An arginine on one helix of the target, a DUF1330 domain-containing protein from Pseudomonadota, sat between two aspartates of the starting antibody Fv. All structures and outcomes described here are model predictions, untested by experiment.

Target sequence: MSAYVIMFRDSTHDPEGLKTYAELALRAPSAKIELVASSKLGRHRVLEGDTIEAAVILRFPEWEDALEWYESPEYQAARKHRLASGTFRAVLIEGMPAGAGE

Starting antibody: VH: EVQLQQSGPELVKPGASVKMSCKASGYTFTDSLMHWNKQSHGKSLEWIGYIDPDDGYTGYNHKFKGKATLTVDKSSSTAYMDVRTLTSEDSAVYYCGRSKDLILDYWGQGTTLTVSS VL: DVLMTQTPLSLPVSLGDQASISCRSSQTVLSFFGDFLLEWYLQKPGQSPKLLIYKVSNRASGVPDRFSGSGSGTDFTLKISRVEAEDLGVYYCFQSVKLPFTFGGGTKLEIK

Modelled complex:
């Protein structure tokens, strides 16, 4: 079953640190990541709760693929720069089987 | 002011290895990634891989894993690419290129490799 | 791998014409930070490639304003409003979002 990482960027105080994050994140195993939605590609509107700067939804073929990426030493090294540079929230959600909810 | 000066042309026999260089100037060598690209005669560009000069970390195009090896010498601000087990398919112009913020903004002049028996 | 498809492969023009070059990616080139990492390079005969446009629409230093880039998602366009002789060569699009980074096949801009 697919899995989804939903990540919000709530604020940024160090834009240069996010550039460092981007370069280091290249090292992480990203072959299985599919970008499904992005507030920069489309629009976003906060319906409830606090404002956000950006949001993304990443899809993985399996739950374990998302963990392999997120917990990889390469991604965790990049993540330190992301977390030092702004405020983020992230959640991993298991997807539904194909045809579920039909 | 950013300059990437590549080593001269190489004529080598099949089965040999070659090591080409790319000397950087005009910026802090360890602050940018160094990329390598291949262009066979009359064909498009192929990305080979990159190296981070700060810690030596490399990322390779799967097509070139085991074929190309990227290294750096921080003290001379020089990047190297070793291409092994040469065949005629390796004959190409090879470019180094610097990236900042993932933008490949400066290229070397190219090193022509000819693999001929 | 992200496949970058350029059209046309060859674009014959007269000087002063408008030129338009298309690049289509097999998947989005949107980074996690909301930038499209889609670049255009010009390789003049006997020269190395030179950066022309970065992040879809930003001209590199010294690039004339007759060059413009546009697009989003998977479809991108480079336009030259009035072609000059110095613009002749091969144009490549490039994505730097997903490893391996990939170039388009090239579009040769040449005089009719």
């Amino acid at each position: 079953m697919s899995a989804y990482v939903i990540m919000f960027r709530d604020s940024t105080h160090d834009p240069e640190g996010l550039k460092t994050y981007a370069e280091l994140a290249l090292r992480a195993p990203s072959a299985k990541i599919e970008l499904v939605a992005s507030s920069k590609l489309g629009r976003h509107r906060v319906l409830e709760g606090d404002t956000i700067e950006a949001a993304v939804i990443l899809r993985f073929p399996e739950w374990e693929d998302a963990l392999e990426w997120y917990e990889s030493p390469e991604y965790q090294a990049a993540r330190k720069h992301r977390l030092a540079s702004g405020t983020f929230r992230a959640v991993l959600i298991e997807g539904m089987p194909a045809g579920a909810g039909e | 002011e950013v300059q990437l000066q590549q080593s001269g042309p190489e004529l080598v026999k099949p089965g040999a290895s070659v090591k080409m260089s790319c000397k950087a100037s005009g910026y802090t060598f360890t602050d940018s990634l160094m990329h390598w690209n291949k262009q066979s005669h009359g064909k498009s560009l192929e990305w080979i891989g990159y190296i981070d000069p700060d810690d030596g970390y490399t990322g390779y195009n799967h097509k070139f894993k085991g074929k190309a090896t990227l290294t750096v010498d921080k003290s001379s601000s020089t990047a190297y690419m070793d291409v092994r087990t040469l065949t005629s398919e390796d004959s190409a112009v090879y470019y180094c290129g610097r990236s900042k913020d993932l933008i490949l903004d400066y290229w070397g002049q190219g090193t022509t490799l000819t693999v001929s028996s | 791998d992200v496949l970058m498809t350029q059209t046309p492969l060859s674009l014959p023009v007269s000087l002063g014409d408008q030129a338009s070059i298309s690049c289509r990616s097999s998947q989005t080139v949107l980074s996690f930070f909301g930038d499209f990492l889609l670049e255009w390079y010009l390789q003049k005969p006997g020269q190395s490639p030179k950066l022309l446009i970065y992040k879809v629409s930003n001209r590199a230093s010294g690039v004339p304003d007759r060059f413009s880039g546009s697009g989003s998602g998977t479809d991108f366009t480079l336009k030259i409003s009035r072609v000059e002789a110095e613009d002749l060569g091969v144009y490549y699009c490039f994505q730097s979002v997903k490893l391996p980074f990939t170039f388009g096949g090239g579009t040769k801009l040449e005089i009719k």

Numbering runs sequentially along each chain. That arginine, target R27, formed salt bridges with heavy-chain D52 and D55, while heavy-chain Y57 lay against it. CDR-H3 met target K19, A22, E23 and L26 on the same helix. Light-chain CDR-L1 offered hydrophobic side chains to target residues including Y21, L35, L41 and L58. Each candidate was built on the current lead, the best design so far, and compared with it.

Light-chain G34S made predicted binding much stronger. The serine only grazed target K40, as the glycine had, but its neighbors changed partners. Light-chain L30 gained contact with K40, and light-chain F33 left target Y21 and A22 for M7 and F8. Serine is less flexible than glycine, so it may have favored a different CDR-L1 shape. This candidate became the current lead.

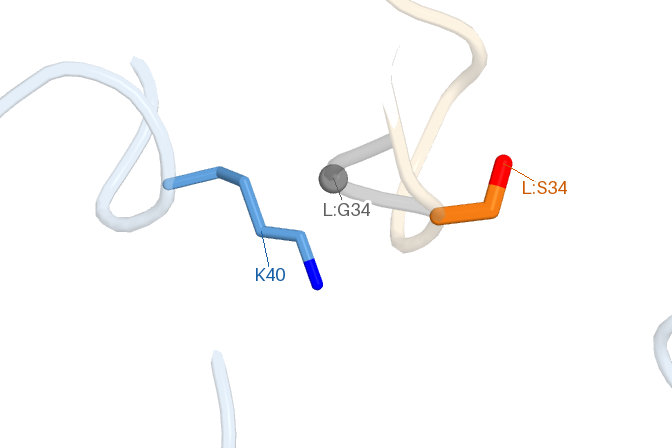
Light-chain G34S beside target K40, with the old side chain gray, the new one orange and target residues blue. Throughout, dashed lines are the polar contacts of just the one model drawn; the text counts only contacts that most of the models share.

With heavy-chain D55G + light-chain K98R, the modelled interaction got far weaker, and no reliable pose emerged. D55 had formed a salt bridge with target R27, which glycine cannot do. K98 had hydrogen-bonded to the backbone of target I33, and arginine kept the charge but changed the geometry. Either mutation could have been responsible.

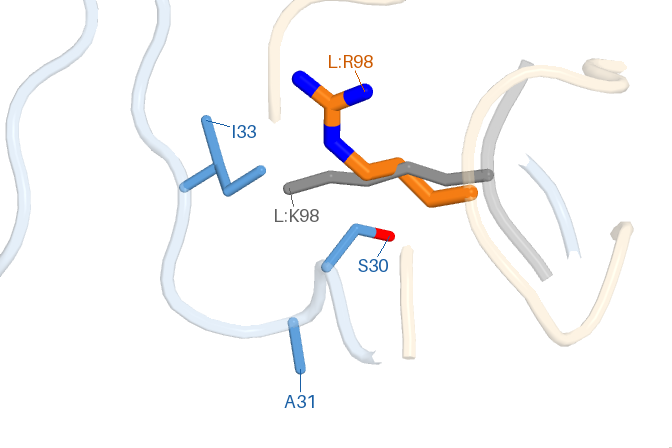
Light-chain K98R with target S30, A31 and I33.

Heavy-chain L102W + light-chain K98T was predicted to destabilize the complex greatly, leaving its arrangement uncertain. L102 had rested against target E23 and L26, where tryptophan may have been too bulky. Threonine was probably too short to reproduce the lysine's bond to target I33. The two effects could not be separated.

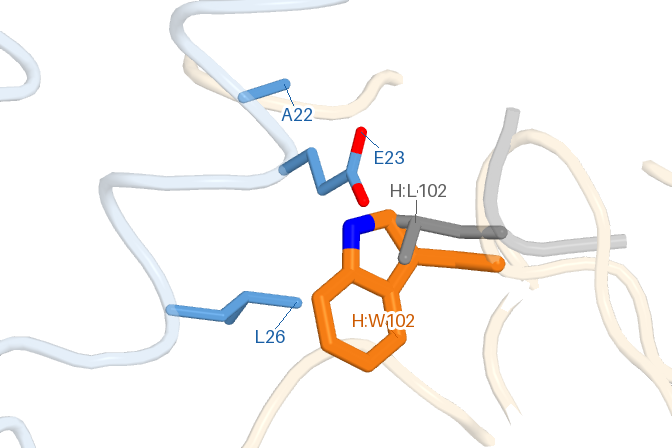
Heavy-chain L102W with target A22, E23 and L26.

Heavy-chain D52Y gave much weaker predicted binding and no dependable placement of the antibody. This single mutation replaced a salt-bridge partner of target R27 with a large neutral ring. Lost charge pairing, crowding or both could explain the cost.

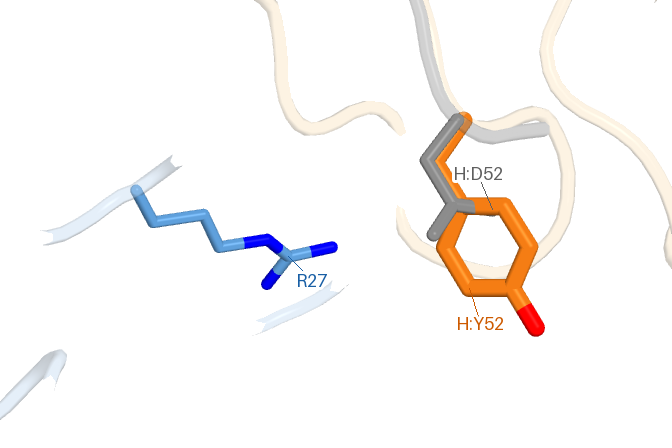
Heavy-chain D52Y near target R27, with the variant laid onto the earlier design's pose.

For light-chain F33R + D35N, the modelled interaction weakened sharply and the pose was unresolved. In the current lead, F33 lay among target residues including M7, F8, V56 and F88, with its backbone hydrogen-bonded to target R9. Arginine would bring a charge into these largely nonpolar surroundings. Asparagine also removed the charge that had paired light-chain D35 with target K40, so both mutations were plausible culprits.

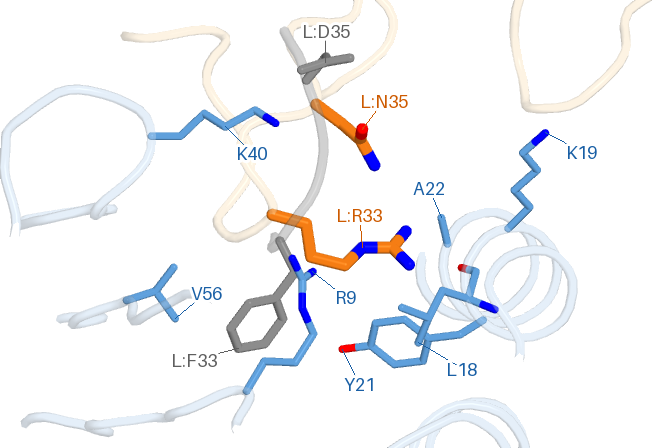
Light-chain F33R + D35N laid onto the earlier design's pose, with target R9, L18, K19, Y21, A22, K40 and V56.

Light-chain F36I + F101Y was predicted to destabilize the complex severely, and the model could not place the antibody with confidence. Each phenylalanine had covered a target leucine: F36 met L41 and F101 met L26. Isoleucine gave up the flat ring, while tyrosine added a hydroxyl that may have fitted poorly at a hydrophobic contact. Neither was tested alone.

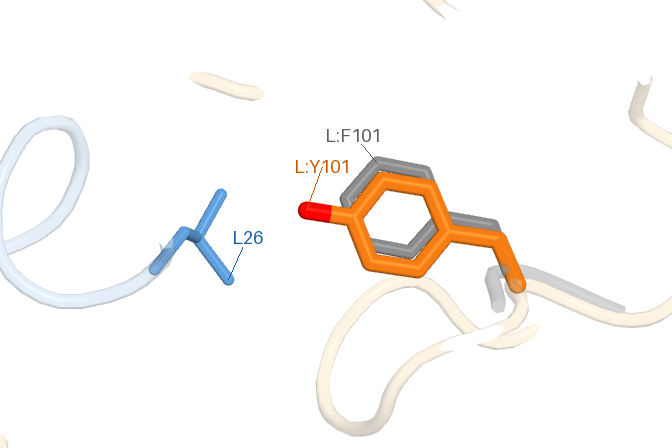
Light-chain F101Y near target L26, with the variant laid onto the earlier design's pose.

Predicted binding was far weaker with heavy-chain Y50I + light-chain L30R, which yielded no trustworthy pose. Y50 had only brushed target L26 and R27, whereas L30 had nestled against target L35, K40 and L41. An arginine beside two leucines and a lysine seemed a poor match, though losing the tyrosine may also have mattered.

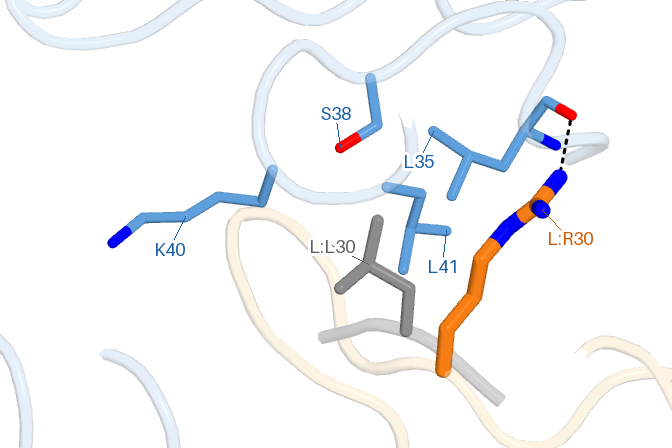
Light-chain L30R with target L35, S38, K40 and L41.

Heavy-chain L102Y + light-chain S34H weakened the modelled interaction greatly, leaving no credible pose. A large aromatic residue again replaced the leucine facing target E23 and L26, hinting at limited room there. However, histidine also displaced the small serine near target K40 and may have disturbed CDR-L1.

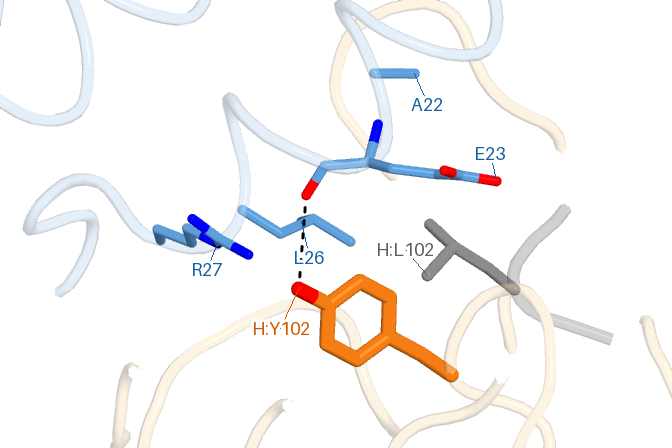
Heavy-chain L102Y with target A22, E23, L26 and R27.

Light-chain L99I left predicted binding essentially unchanged. Both side chains made only glancing contact with target L26, so moving the branch point apparently mattered little. The current lead still carried G34S alone.

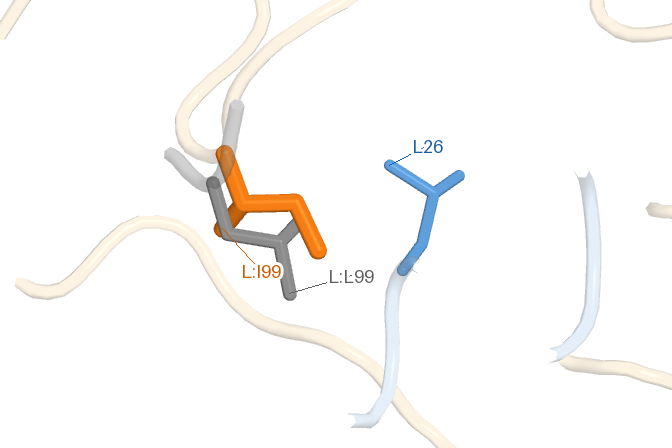
Light-chain L99I beside target L26.

Light-chain L30R + F101N made predicted binding much weaker. The antibody adopted a different pose, in which R30 had no consistent target contact and N101 merely skimmed target R27. The original residues had covered target L35, K40 and L41, and target L26, respectively. Making both hydrophobic positions polar probably removed support for the earlier orientation.

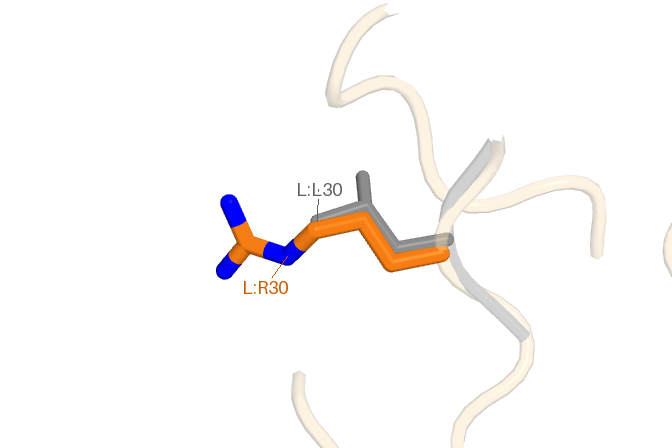
Light-chain L30R, with the old binder laid onto the new pose and no target residue near enough to be drawn.

With heavy-chain D101Q + light-chain F32L, the modelled interaction got weaker. Glutamine kept the backbone hydrogen bond to target E23 and removed the like charge beside it, but reduced the salt bridge with target K19 to a hydrogen bond. Leucine retained the phenylalanine's contact with target L58 while losing I33 and W69. Light-chain S34 gained a backbone hydrogen bond to target K40, but light-chain K55 came close to the similarly charged K19. No one change could be blamed.

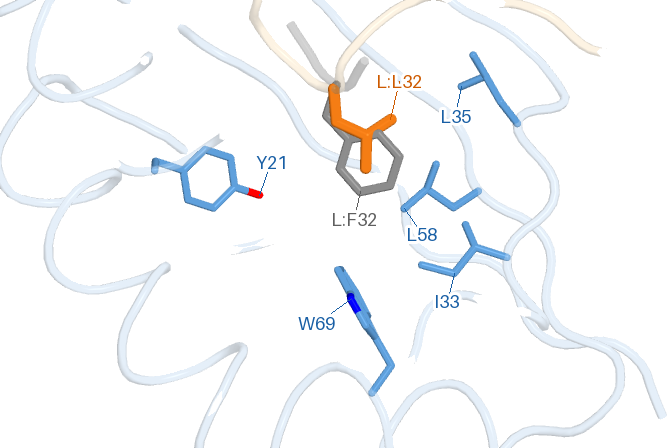
Light-chain F32L with target Y21, I33, L35, L58 and W69.

Heavy-chain D101G + light-chain L99I was predicted to stabilize the complex. Glycine gave up the salt bridge to target K19, but kept the backbone bond to target E23 without a negative charge beside it. Heavy-chain L33 gained contact with E23, while I99 made no lasting contact and light-chain K98 lost its bond to target I33.

Because L99I alone had been neutral, D101G was the likelier source of the gain. Glutamine had also removed the charge, in a pair that fared worse, so glycine's small size or flexibility may have counted too. Both mutations entered the current lead.

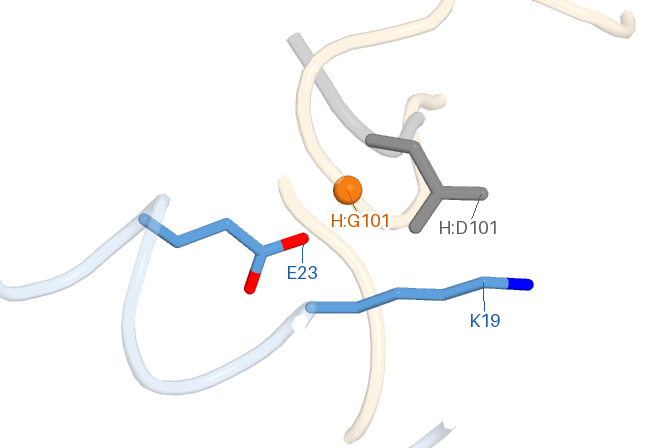
Heavy-chain D101G with target K19 and E23.

Heavy-chain S32Y + light-chain F36Y made no appreciable difference to predicted binding. Heavy-chain position 32 had no regular target contact as either residue, and Y36 lay against target L41 just as the phenylalanine had. Preserving the ring apparently preserved its role. The pair was not carried forward.

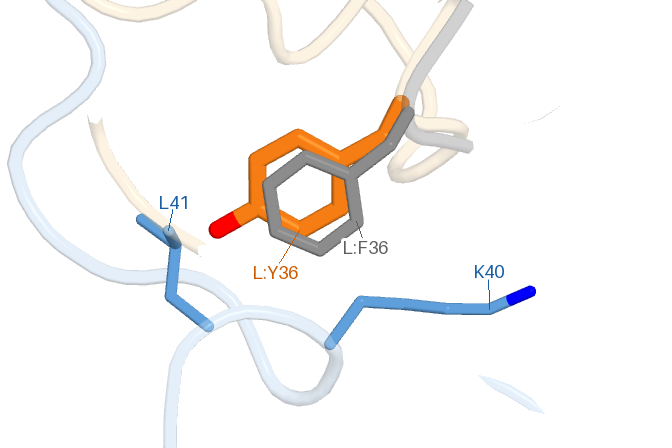
Light-chain F36Y with target K40 and L41.

For heavy-chain S32Y + light-chain F32P, predicted binding was stronger. The tyrosine again made no persistent target contact. Proline traded the phenylalanine's packing against target I33, L58 and W69 for faint contact with L35, V56 and L58, and light-chain F33 gained target A25 while losing M7.

These contacts alone did not explain the gain. Proline restricts the backbone and may have helped shape CDR-L1 in a way leucine could not. S32Y had shown no benefit in its earlier pairing, which pointed toward F32P without isolating it. This candidate became the current lead.

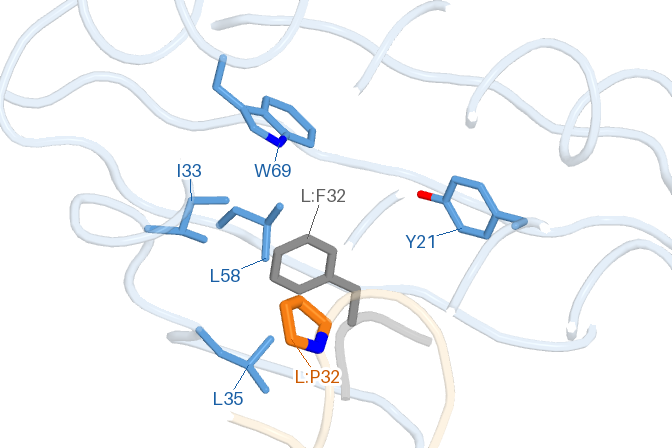
Light-chain F32P with target Y21, I33, L35, L58 and W69.

Heavy-chain Y57H + light-chain V97L was predicted to destabilize the complex substantially. Histidine still lay against target R27, and leucine, like valine, scarcely reached target L26. Light-chain F33 moved from target Y21, A25 and W69 toward M7, F8 and R9. A similar move had accompanied the gain from G34S, so the contacts offered no clear explanation. The smaller histidine ring may have been a poorer partner for R27.

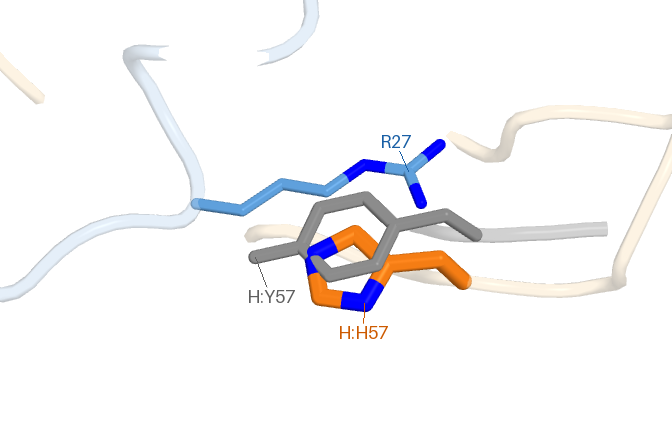
Heavy-chain Y57H beside target R27.

The best design overall carried heavy-chain S32Y + D101G and light-chain F32P + G34S + L99I. Its predicted binding was much stronger than that of the starting antibody, and its interface was modelled with confidence.

Final antibody: VH: EVQLQQSGPELVKPGASVKMSCKASGYTFTDYLMHWNKQSHGKSLEWIGYIDPDDGYTGYNHKFKGKATLTVDKSSSTAYMDVRTLTSEDSAVYYCGRSKGLILDYWGQGTTLTVSS VL: DVLMTQTPLSLPVSLGDQASISCRSSQTVLSPFSDFLLEWYLQKPGQSPKLLIYKVSNRASGVPDRFSGSGSGTDFTLKISRVEAEDLGVYYCFQSVKIPFTFGGGTKLEIK

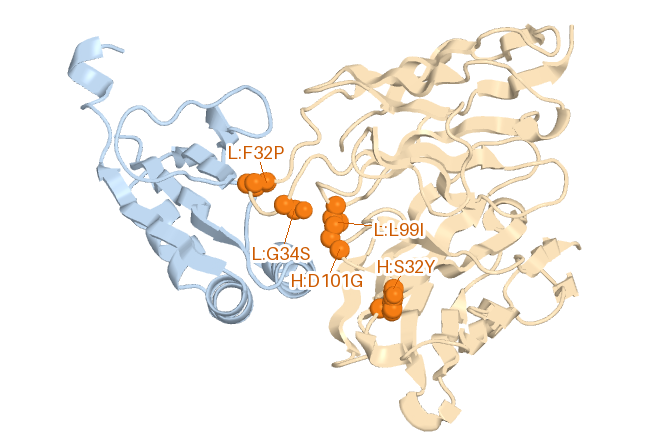
The whole final complex, with the target pale blue, the binder pale orange and side chains that differ from the start as orange spheres.

Against this target, the predictions favor aspartates at heavy-chain 52 and 55 and a tyrosine at 57 around target R27, with another aspartate at light-chain 35 for target K40. They also favor hydrophobic cover for the target's leucines: heavy-chain L102 and light-chain F101 on L26, light-chain L30 on L35 and L41, and phenylalanine or tyrosine at light-chain 36 on L41. Light-chain F33 supplied further aromatic packing, ending against target Y21, A25 and W69. Beside target E23, they favor glycine at heavy-chain 101, with its backbone bond retained. Within CDR-L1 they favor serine at 34 and probably proline at 32, perhaps for loop shape.

The predictions argue against tyrosine at heavy-chain 52 and, less firmly because the evidence came from paired mutations, against removing the other aspartates at these salt bridges, placing bulky rings at heavy-chain 102, or putting charged or polar side chains at light-chain 30, 33 and 101.